# Mutations in a Nanobody Designed Against an ASCH/PUA Domain-Containing Protein

The target was an ASCH/PUA domain-containing protein from Hymenobacter.

Target sequence: MTTSLTSYSDAIAPQFQITDPTHRQTHDLKTWPECFAAVKAGNKPFDVRRNEENFQVGDLLMLREFDPDTEQYTGRTITRWVSYVLQGGLFGVQPDWCVLGFSELAPIPTGMTDIRLW

Starting nanobody, numbered sequentially along the chain: QVQLQESGGGLVQPGGSLRLSCAASGFTGRIESMGWFRQAPGKEREFVAASLIVLGKTNYADSVKGRFTISTDNAKNTVYLQMNSLNSGDTAVYYCAADHSVSDNPDREEGYDYWGQGTQVTVSS

Predicted complex (target, then binder):
């Protein structure tokens, strides 16, 4: 049984999950061993994937190591906070995809981390 | 340089208490799990307790449940093991372990990349 942190927000329709900084979602993300190792070492503070889970700044990521050769999770997990979401459709990122920036620290509540970059 | 340093070991009478500390220094990223293992002479190293810091979960070996308590001070990257009601079966070298990830099996040694040098706990009458 794959177990993830289940937040109260996981039981609520997506439209009720926005704008509340104390209301967090938790996402289980399959992470290949090479990517897992790079994140663990501090070298890979981002992830690129389809935006199927309505990722928001402040959400918790459970990066679960998954070995494609055995098709099994190894049982190791790294936790990270979403610090930035670059929605696809710009900068060569496909419209259905996003770039998730993440960090070990909860995001700073400022416009610079949540708002447009020039 | 990454370092785990245990302290608080010593000689204690049966029924007594000790508090072990393990201070982590030199880590460049967040420690997500810390644990205690112990090894008596001539025996395999065995699990004692673990704290999954970000997840807020603790695990204990059956032999120490109710007597030992693991806690952490996240601001100091320090884990503690409060050991009460000690008996001769608790005599061992106690090792602190840590990792930047969380294992589904926090009672297994392979879930921890970093290890301290150990501190001796001796329970004798």
């Amino acid at each position: 049984m794959t177990t993830s942190l289940t937040s109260y927000s996981d039981a609520i329709a997506p439209q009720f999950q926005i704008t509340d900084p104390t209301h967090r979602q938790t996402h289980d993300l399959k992470t290949w061993p090479e990517c897992f190792a790079a994140v663990k070492a501090g070298n890979k503070p981002f992830d690129v994937r389809r935006n199927e889970e309505n990722f928001q700044v402040g959400d918790l990521l459970m990066l679960r190591e998954f070995d494609p050769d055995t098709e099994q999770y190894t049982g190791r997990t790294i936790t990270r906070w979403v610090s930035y979401v670059l929605q696809g459709g710009l900068f060569g990122v496909q419209p259905d995809w996003c770039v998730l920036g993440f960090s070990e620290l909860a995001p700073i509540p400022t416009g610079m981390t949540d708002i447009r970059l020039w | 340089q990454v370092q785990l340093q245990e302290s608080g070991g010593g000689l204690v009478q049966p029924g007594g208490s000790l508090r072990l500390s393990c201070a982590a220094s030199g880590f460049t990223g967040r420690i997500e799990s810390m644990g205690w293992f112990r090894q008596a002479p001539g025996k395999e190293r065995e699990f004692v307790a673990a704290s999954l810091i970000v997840l807020g979960k603790t695990n204990y070996a059956d032999s120490v449940k109710g007597r030992f308590t693991i806690s952490t001070d996240n601001a100091k990257n320090t884990v503690y093991l409060q050991m009460n009601s000690l008996n001769s079966g608790d005599t061992a070298v106690y090792y602190c372990a840590a990792d930047h990830s969380v294992s589904d099996n926090p009672d297994r040694e392979e879930g921890y990349d970093y290890w301290g040098q150990g501190t001796q706990v001796t329970v004798s009458s």

Every structure and outcome here was a computational prediction rather than a laboratory measurement.

(1) The first candidate combined His100→Leu and Val102→Thr in the nanobody's CDR3, and was predicted to be helpful. Leu100 lay against target Lys40 as the histidine had, perhaps suiting the lysine's hydrocarbon stem better. Thr102 kept the main-chain hydrogen bond to target Thr77. Elsewhere, binder Arg30 and Glu32 each lost a hydrogen bond to target Thr79, and binder Leu55 left target Met62, so the contacts did not readily explain the gain. This candidate became the parent.

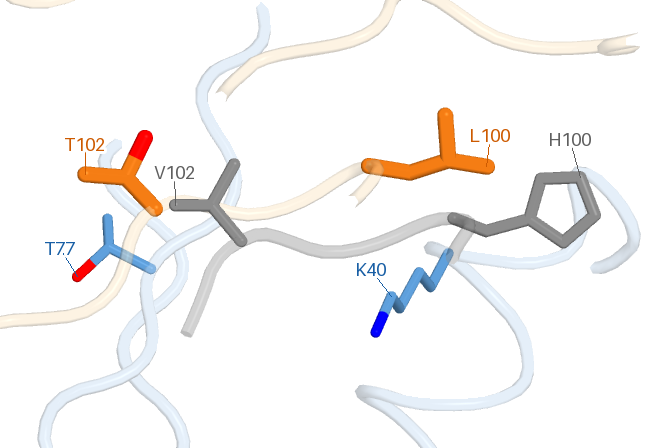
His100→Leu and Val102→Thr beside target Lys40 and Thr77, with old side chains gray, new ones orange and target residues blue. Here and below, any dashes link polar atoms that lie close in one sampled model; the description keeps to bonds found in a majority of the models.

(2) Leu55→Phe in CDR2, together with Thr102→Ser in CDR3, was predicted to be helpful. Whereas Leu55 had made no stable contact in the parent, the larger aromatic ring rested on Met62 and Thr79, both in target strands. Ser102 preserved the backbone bond to target Thr77, and binder Arg30 and Glu32 regained their bonds to target Thr79. The added packing was a plausible cause, although neither mutation was tested alone. Both were carried forward.

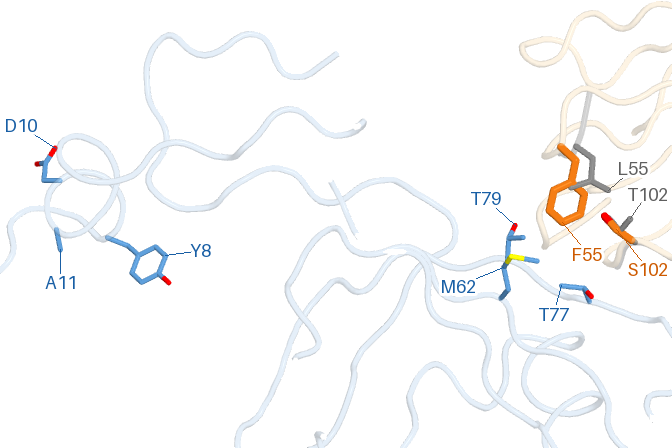
Leu55→Phe and Thr102→Ser near target Met62, Thr77 and Thr79.

(3) The CDR3 pair Ser102→Ile and Asp104→Ser was predicted to be very harmful. In the parent, these residues formed backbone hydrogen bonds with target Thr77 and Gly75, respectively, and Asp104 also lay against Gly75. The candidate could not be placed reliably on the target. Main-chain pairing depends on loop shape, which either new side chain may have altered. The parent was kept.

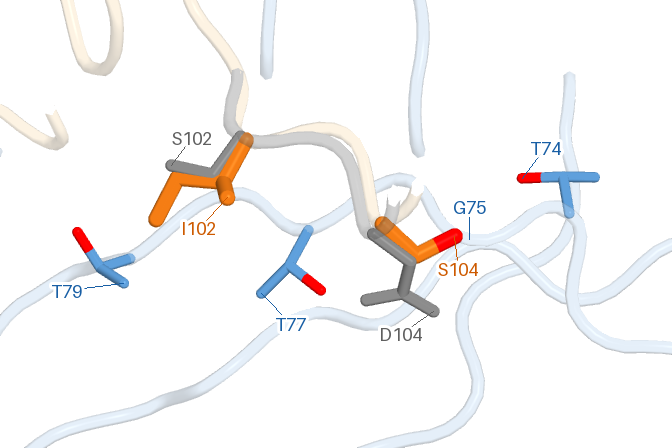
Ser102→Ile and Asp104→Ser laid onto the parent's pose, near target Gly75 and Thr77.

(4) Ser101→Met with Ser102→Asp, also in CDR3, was predicted to be strongly harmful. Ser101 had touched Phe36 in a target helix while Ser102 paired with target Thr77, but no dependable arrangement emerged for their replacements. Added bulk or a new charge may have fitted poorly where the chains ran so close. Neither mutation was retained.

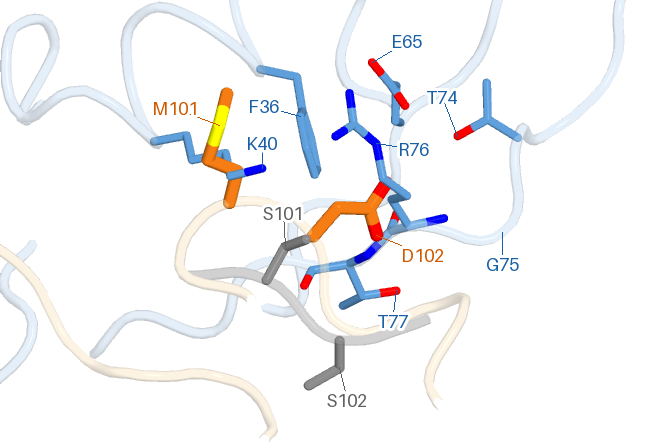
Ser101→Met and Ser102→Asp on the parent's pose, with target Phe36, Lys40 and Thr77.

(5) For Arg30→Lys in CDR1 and Asp104→Asn in CDR3, the predicted effect was very harmful. Arg30 had hydrogen-bonded to target Thr79 and Glu104, and binder Asp104 to target Gly75. Lysine keeps arginine's charge and asparagine keeps aspartate's shape, yet the candidate's position became uncertain. The loss of either the guanidinium or the carboxylate could have been responsible, and the parent stood.

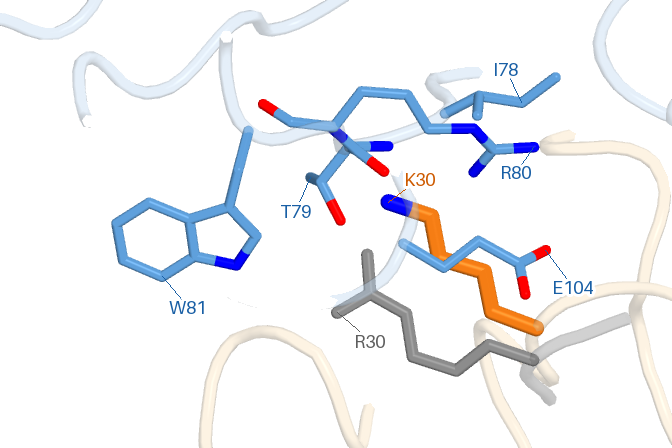
Arg30→Lys on the parent's pose, near target Thr79, Arg80 and Glu104.

(6) Phe55→His in CDR2 and Leu100→Phe in CDR3 were together predicted to be harmful. His55 still touched target Met62 but no longer Thr79, and binder Arg30 lost a hydrogen bond to that threonine. Phe100 lay against target Lys40, as leucine had. The smaller, more polar ring at position 55 may have covered the strands less well, though a cost from Phe100 could not be excluded. Both were discarded.

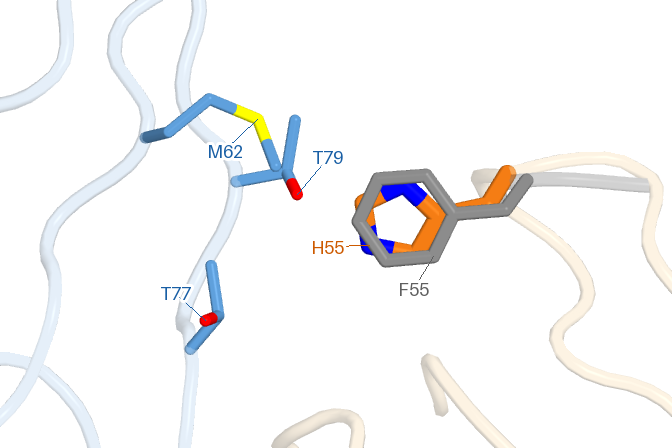
Phe55→His beside target Met62, Thr77 and Thr79.

(7) The adjacent CDR1 mutations Gly29→Met and Arg30→Gly were predicted to be helpful. Gly29 had only grazed target Glu104, whereas Met29, in a shifted pose, packed against target Ala41, Gly42 and Glu104. Gly30 kept a backbone hydrogen bond to Glu104 but gave up the arginine's other contacts, including a close approach to the like-charged target Arg80. New packing and relief of repulsion may together have outweighed the lost bonds. This candidate became the parent.

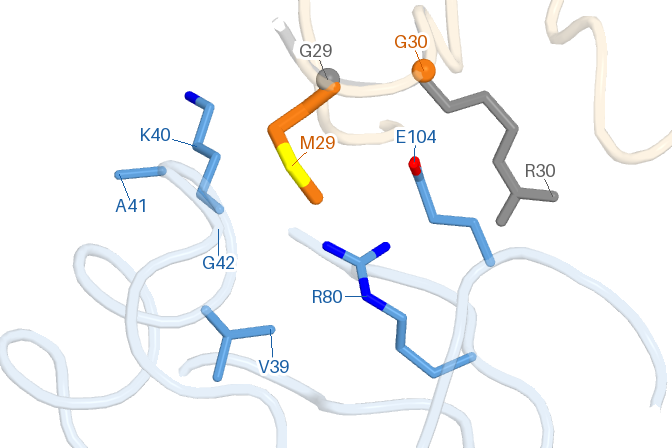
Gly29→Met and Arg30→Gly, with the old binder laid onto the new pose, near target Ala41, Gly42, Arg80 and Glu104.

(8) Asp99→Leu and Ser103→Arg in CDR3 were predicted to be severely harmful. Asp99 had formed a salt bridge with target Lys40, while Ser103 had only brushed target Gly75. No trustworthy complex was obtained. Leucine cannot form that ion pair, and arginine added bulk and positive charge, so either could have contributed. The parent was unchanged.

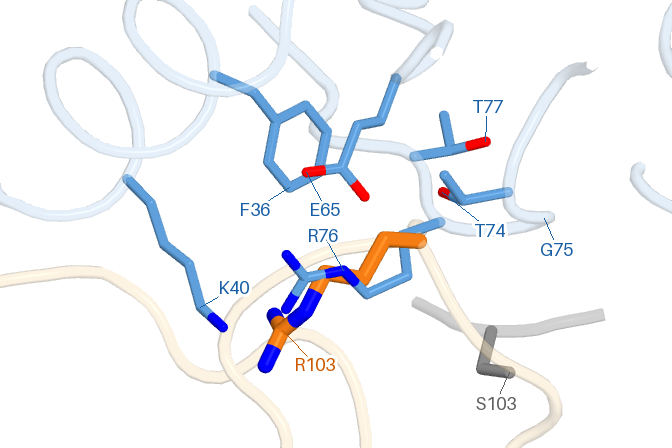
Ser103→Arg on the parent's pose, near target Gly75, Arg76 and Thr77.

(9) Combining Ser102→Ala with Ser103→Gly in CDR3 was predicted to be very harmful. The serines had supplied only a backbone bond to target Thr77 and a glancing contact with target Gly75, yet the candidate had no well-defined placement. Those contacts did not explain so large a loss, although removing two hydroxyls and introducing glycine might have loosened the loop. The serines stayed.

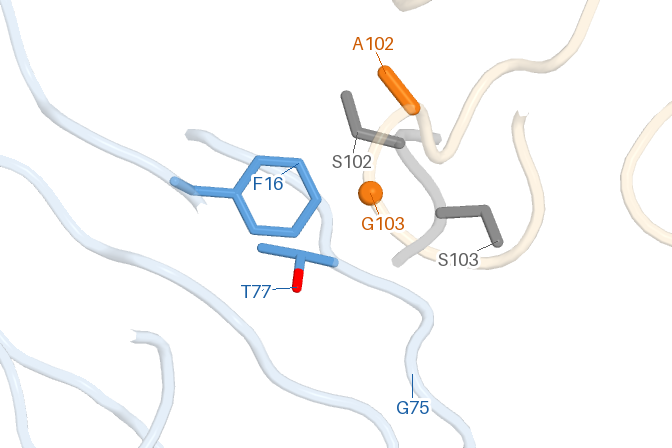
Ser102→Ala and Ser103→Gly on the parent's pose, with target Phe16, Gly75 and Thr77.

(10) Glu32→Ser in CDR1, paired with Asp104→Leu in CDR3, was predicted to be strongly harmful. Glu32 had hydrogen-bonded to both the backbone and side chain of target Thr79 and formed a salt bridge with target Arg80. Serine is neutral and was probably too short to substitute, while leucine may have disturbed the pairing with target Gly75. The candidate lacked a reliable pose and was set aside.

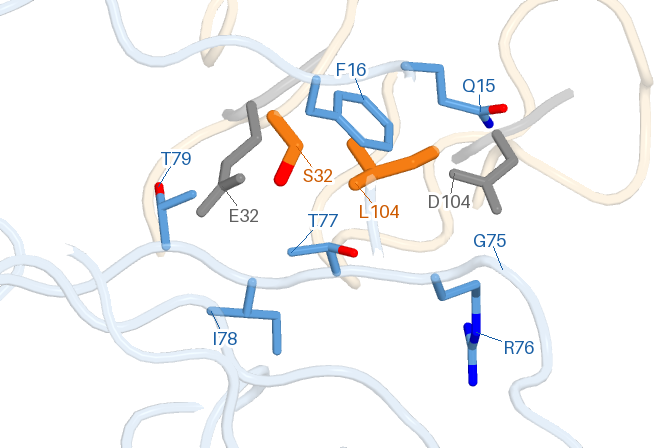
Glu32→Ser and Asp104→Leu on the parent's pose, near target Gly75, Thr77 and Thr79.

(11) With Val54→Ile in CDR2 and Asp104→Thr in CDR3, the change was predicted to be very harmful. Val54 had rested on target Thr79 and Asp104 on target Gly75, but the new contacts could not be assigned. Every candidate replacing Asp104 had now fared badly, suggesting that the aspartate mattered, although each carried a second mutation. The parent remained.

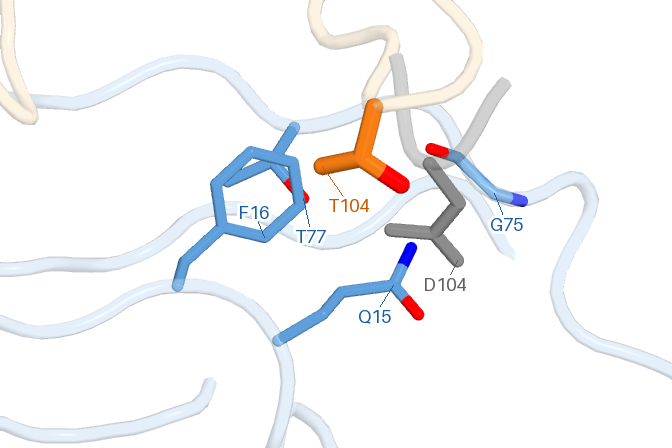
Asp104→Thr on the parent's pose, beside target Gln15, Phe16, Gly75 and Thr77.

(12) The CDR3 mutations Ser101→Tyr and Asp113→Glu were predicted to be severely harmful. In the parent, Ser101 met target Phe36 and Asp113 made a second salt bridge to target Lys40. The candidate's placement was doubtful. Tyrosine may have crowded the helix, or the longer glutamate may have mispositioned its charge. Neither was adopted.

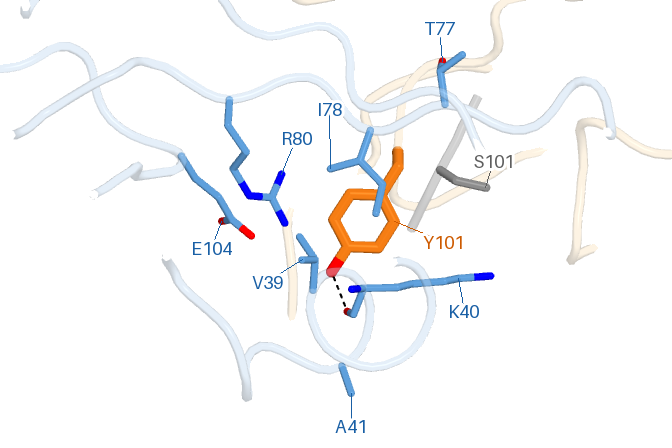
Ser101→Tyr with target Val39, Lys40, Ala41 and Ile78.

(13) Leu52→Phe in CDR2 and Asp113→Tyr in CDR3 were jointly predicted to be very harmful. Leu52 had no consistent target contact, so losing the charge that paired Asp113 with target Lys40 was the more direct explanation. An indirect effect of Phe52 remained possible, since no convincing complex emerged. The parent was retained.

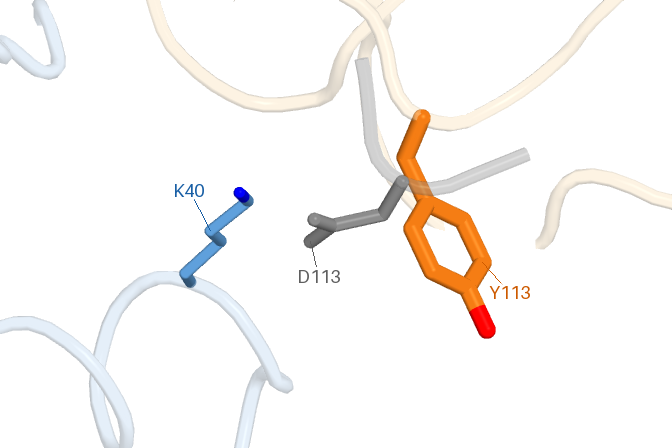
Asp113→Tyr with target Lys40.

(14) Introducing Glu32→Gln in CDR1 and Ser103→Arg in CDR3 was predicted to be strongly harmful. The nanobody adopted a different pose, in which neither new residue held a stable contact. Glu32's links to target Thr79 and Arg80 were gone, as was Ser103's light touch on target Gly75. Glutamine can still hydrogen-bond, so the missing charge may have mattered, but Arg103 had also featured in candidate 8. Both mutations were dropped.

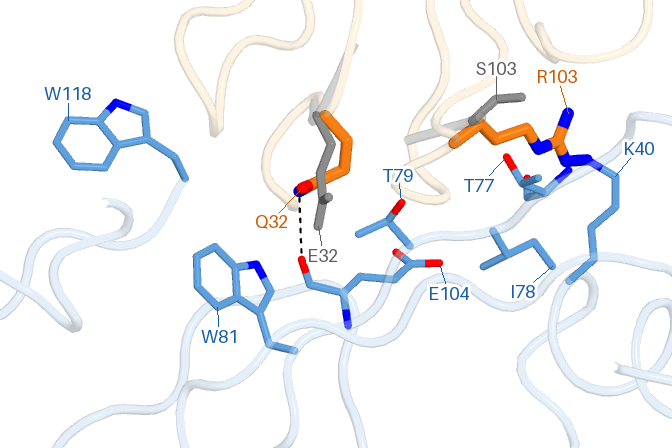
Glu32→Gln and Ser103→Arg, with the old binder laid onto the new pose, near target Thr77, Thr79 and Trp81.

(15) Phe55→Met in CDR2 with Ser102→Gly in CDR3 was predicted to be very harmful. Phe55 had covered target Met62 and Thr79, and Ser102 had paired with target Thr77, whereas the candidate could not be positioned with confidence. A flexible side chain in place of the ring, a more mobile backbone, or both may have been responsible. The parent was kept.

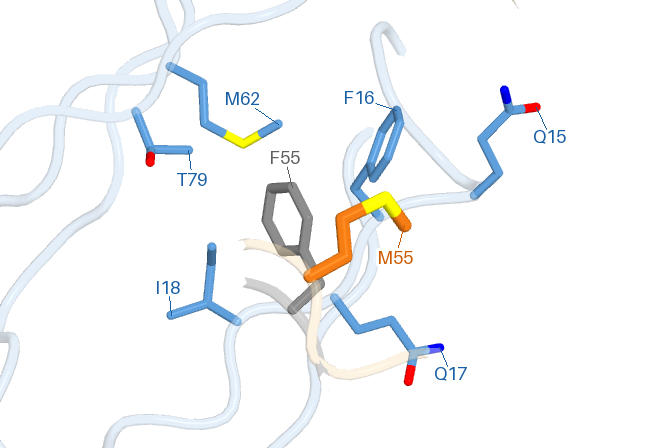
Phe55→Met on the parent's pose, near target Phe16, Met62 and Thr79.

Candidate 7 was the best design overall. Relative to the start, it carried Gly29→Met, Arg30→Gly, Leu55→Phe, His100→Leu and Val102→Ser, which together were predicted to be very helpful, although its interface was modelled with only moderate confidence.

Final sequence: QVQLQESGGGLVQPGGSLRLSCAASGFTMGIESMGWFRQAPGKEREFVAASLIVFGKTNYADSVKGRFTISTDNAKNTVYLQMNSLNSGDTAVYYCAADLSSSDNPDREEGYDYWGQGTQVTVSS

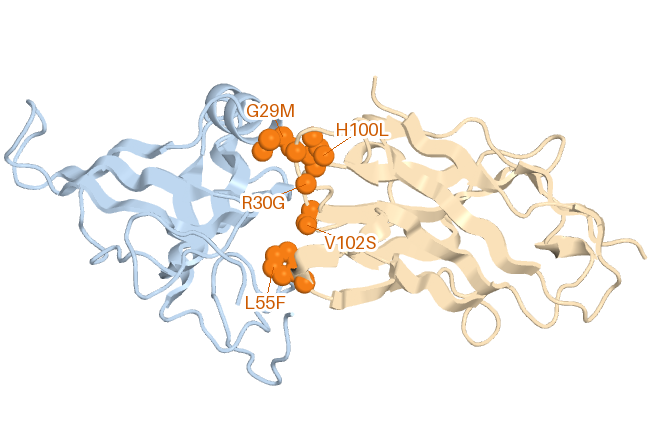
The final complex, with the target pale blue, the binder pale orange and side chains that differ from the start as orange spheres.

The predictions favored a binder that met the target's basic residues with acids: Glu32 against target Arg80 and Thr79, and Asp99 and Asp113 against target Lys40. They also favored nonpolar packing, with Met29 on target Ala41, Gly42 and Glu104, Val54 on Thr79, the Phe55 ring across Met62 and Thr79, and Leu100 along Lys40. Glycine sufficed at binder position 30, where arginine had brought like charges together. In CDR3, the preferred arrangement placed a small Ser101 against target Phe36, kept Ser103, and paired the backbones of Ser102 and Asp104 with target Thr77 and Gly75.

The predictions disfavored replacing the binder's interface acids or Phe55, and adding bulk at positions 101 or 103. Position 102 accommodated valine, threonine and serine, while isoleucine, aspartate, alanine and glycine appeared only in much poorer candidates. Because mutations always came in pairs, these preferences for individual residues remained inferences.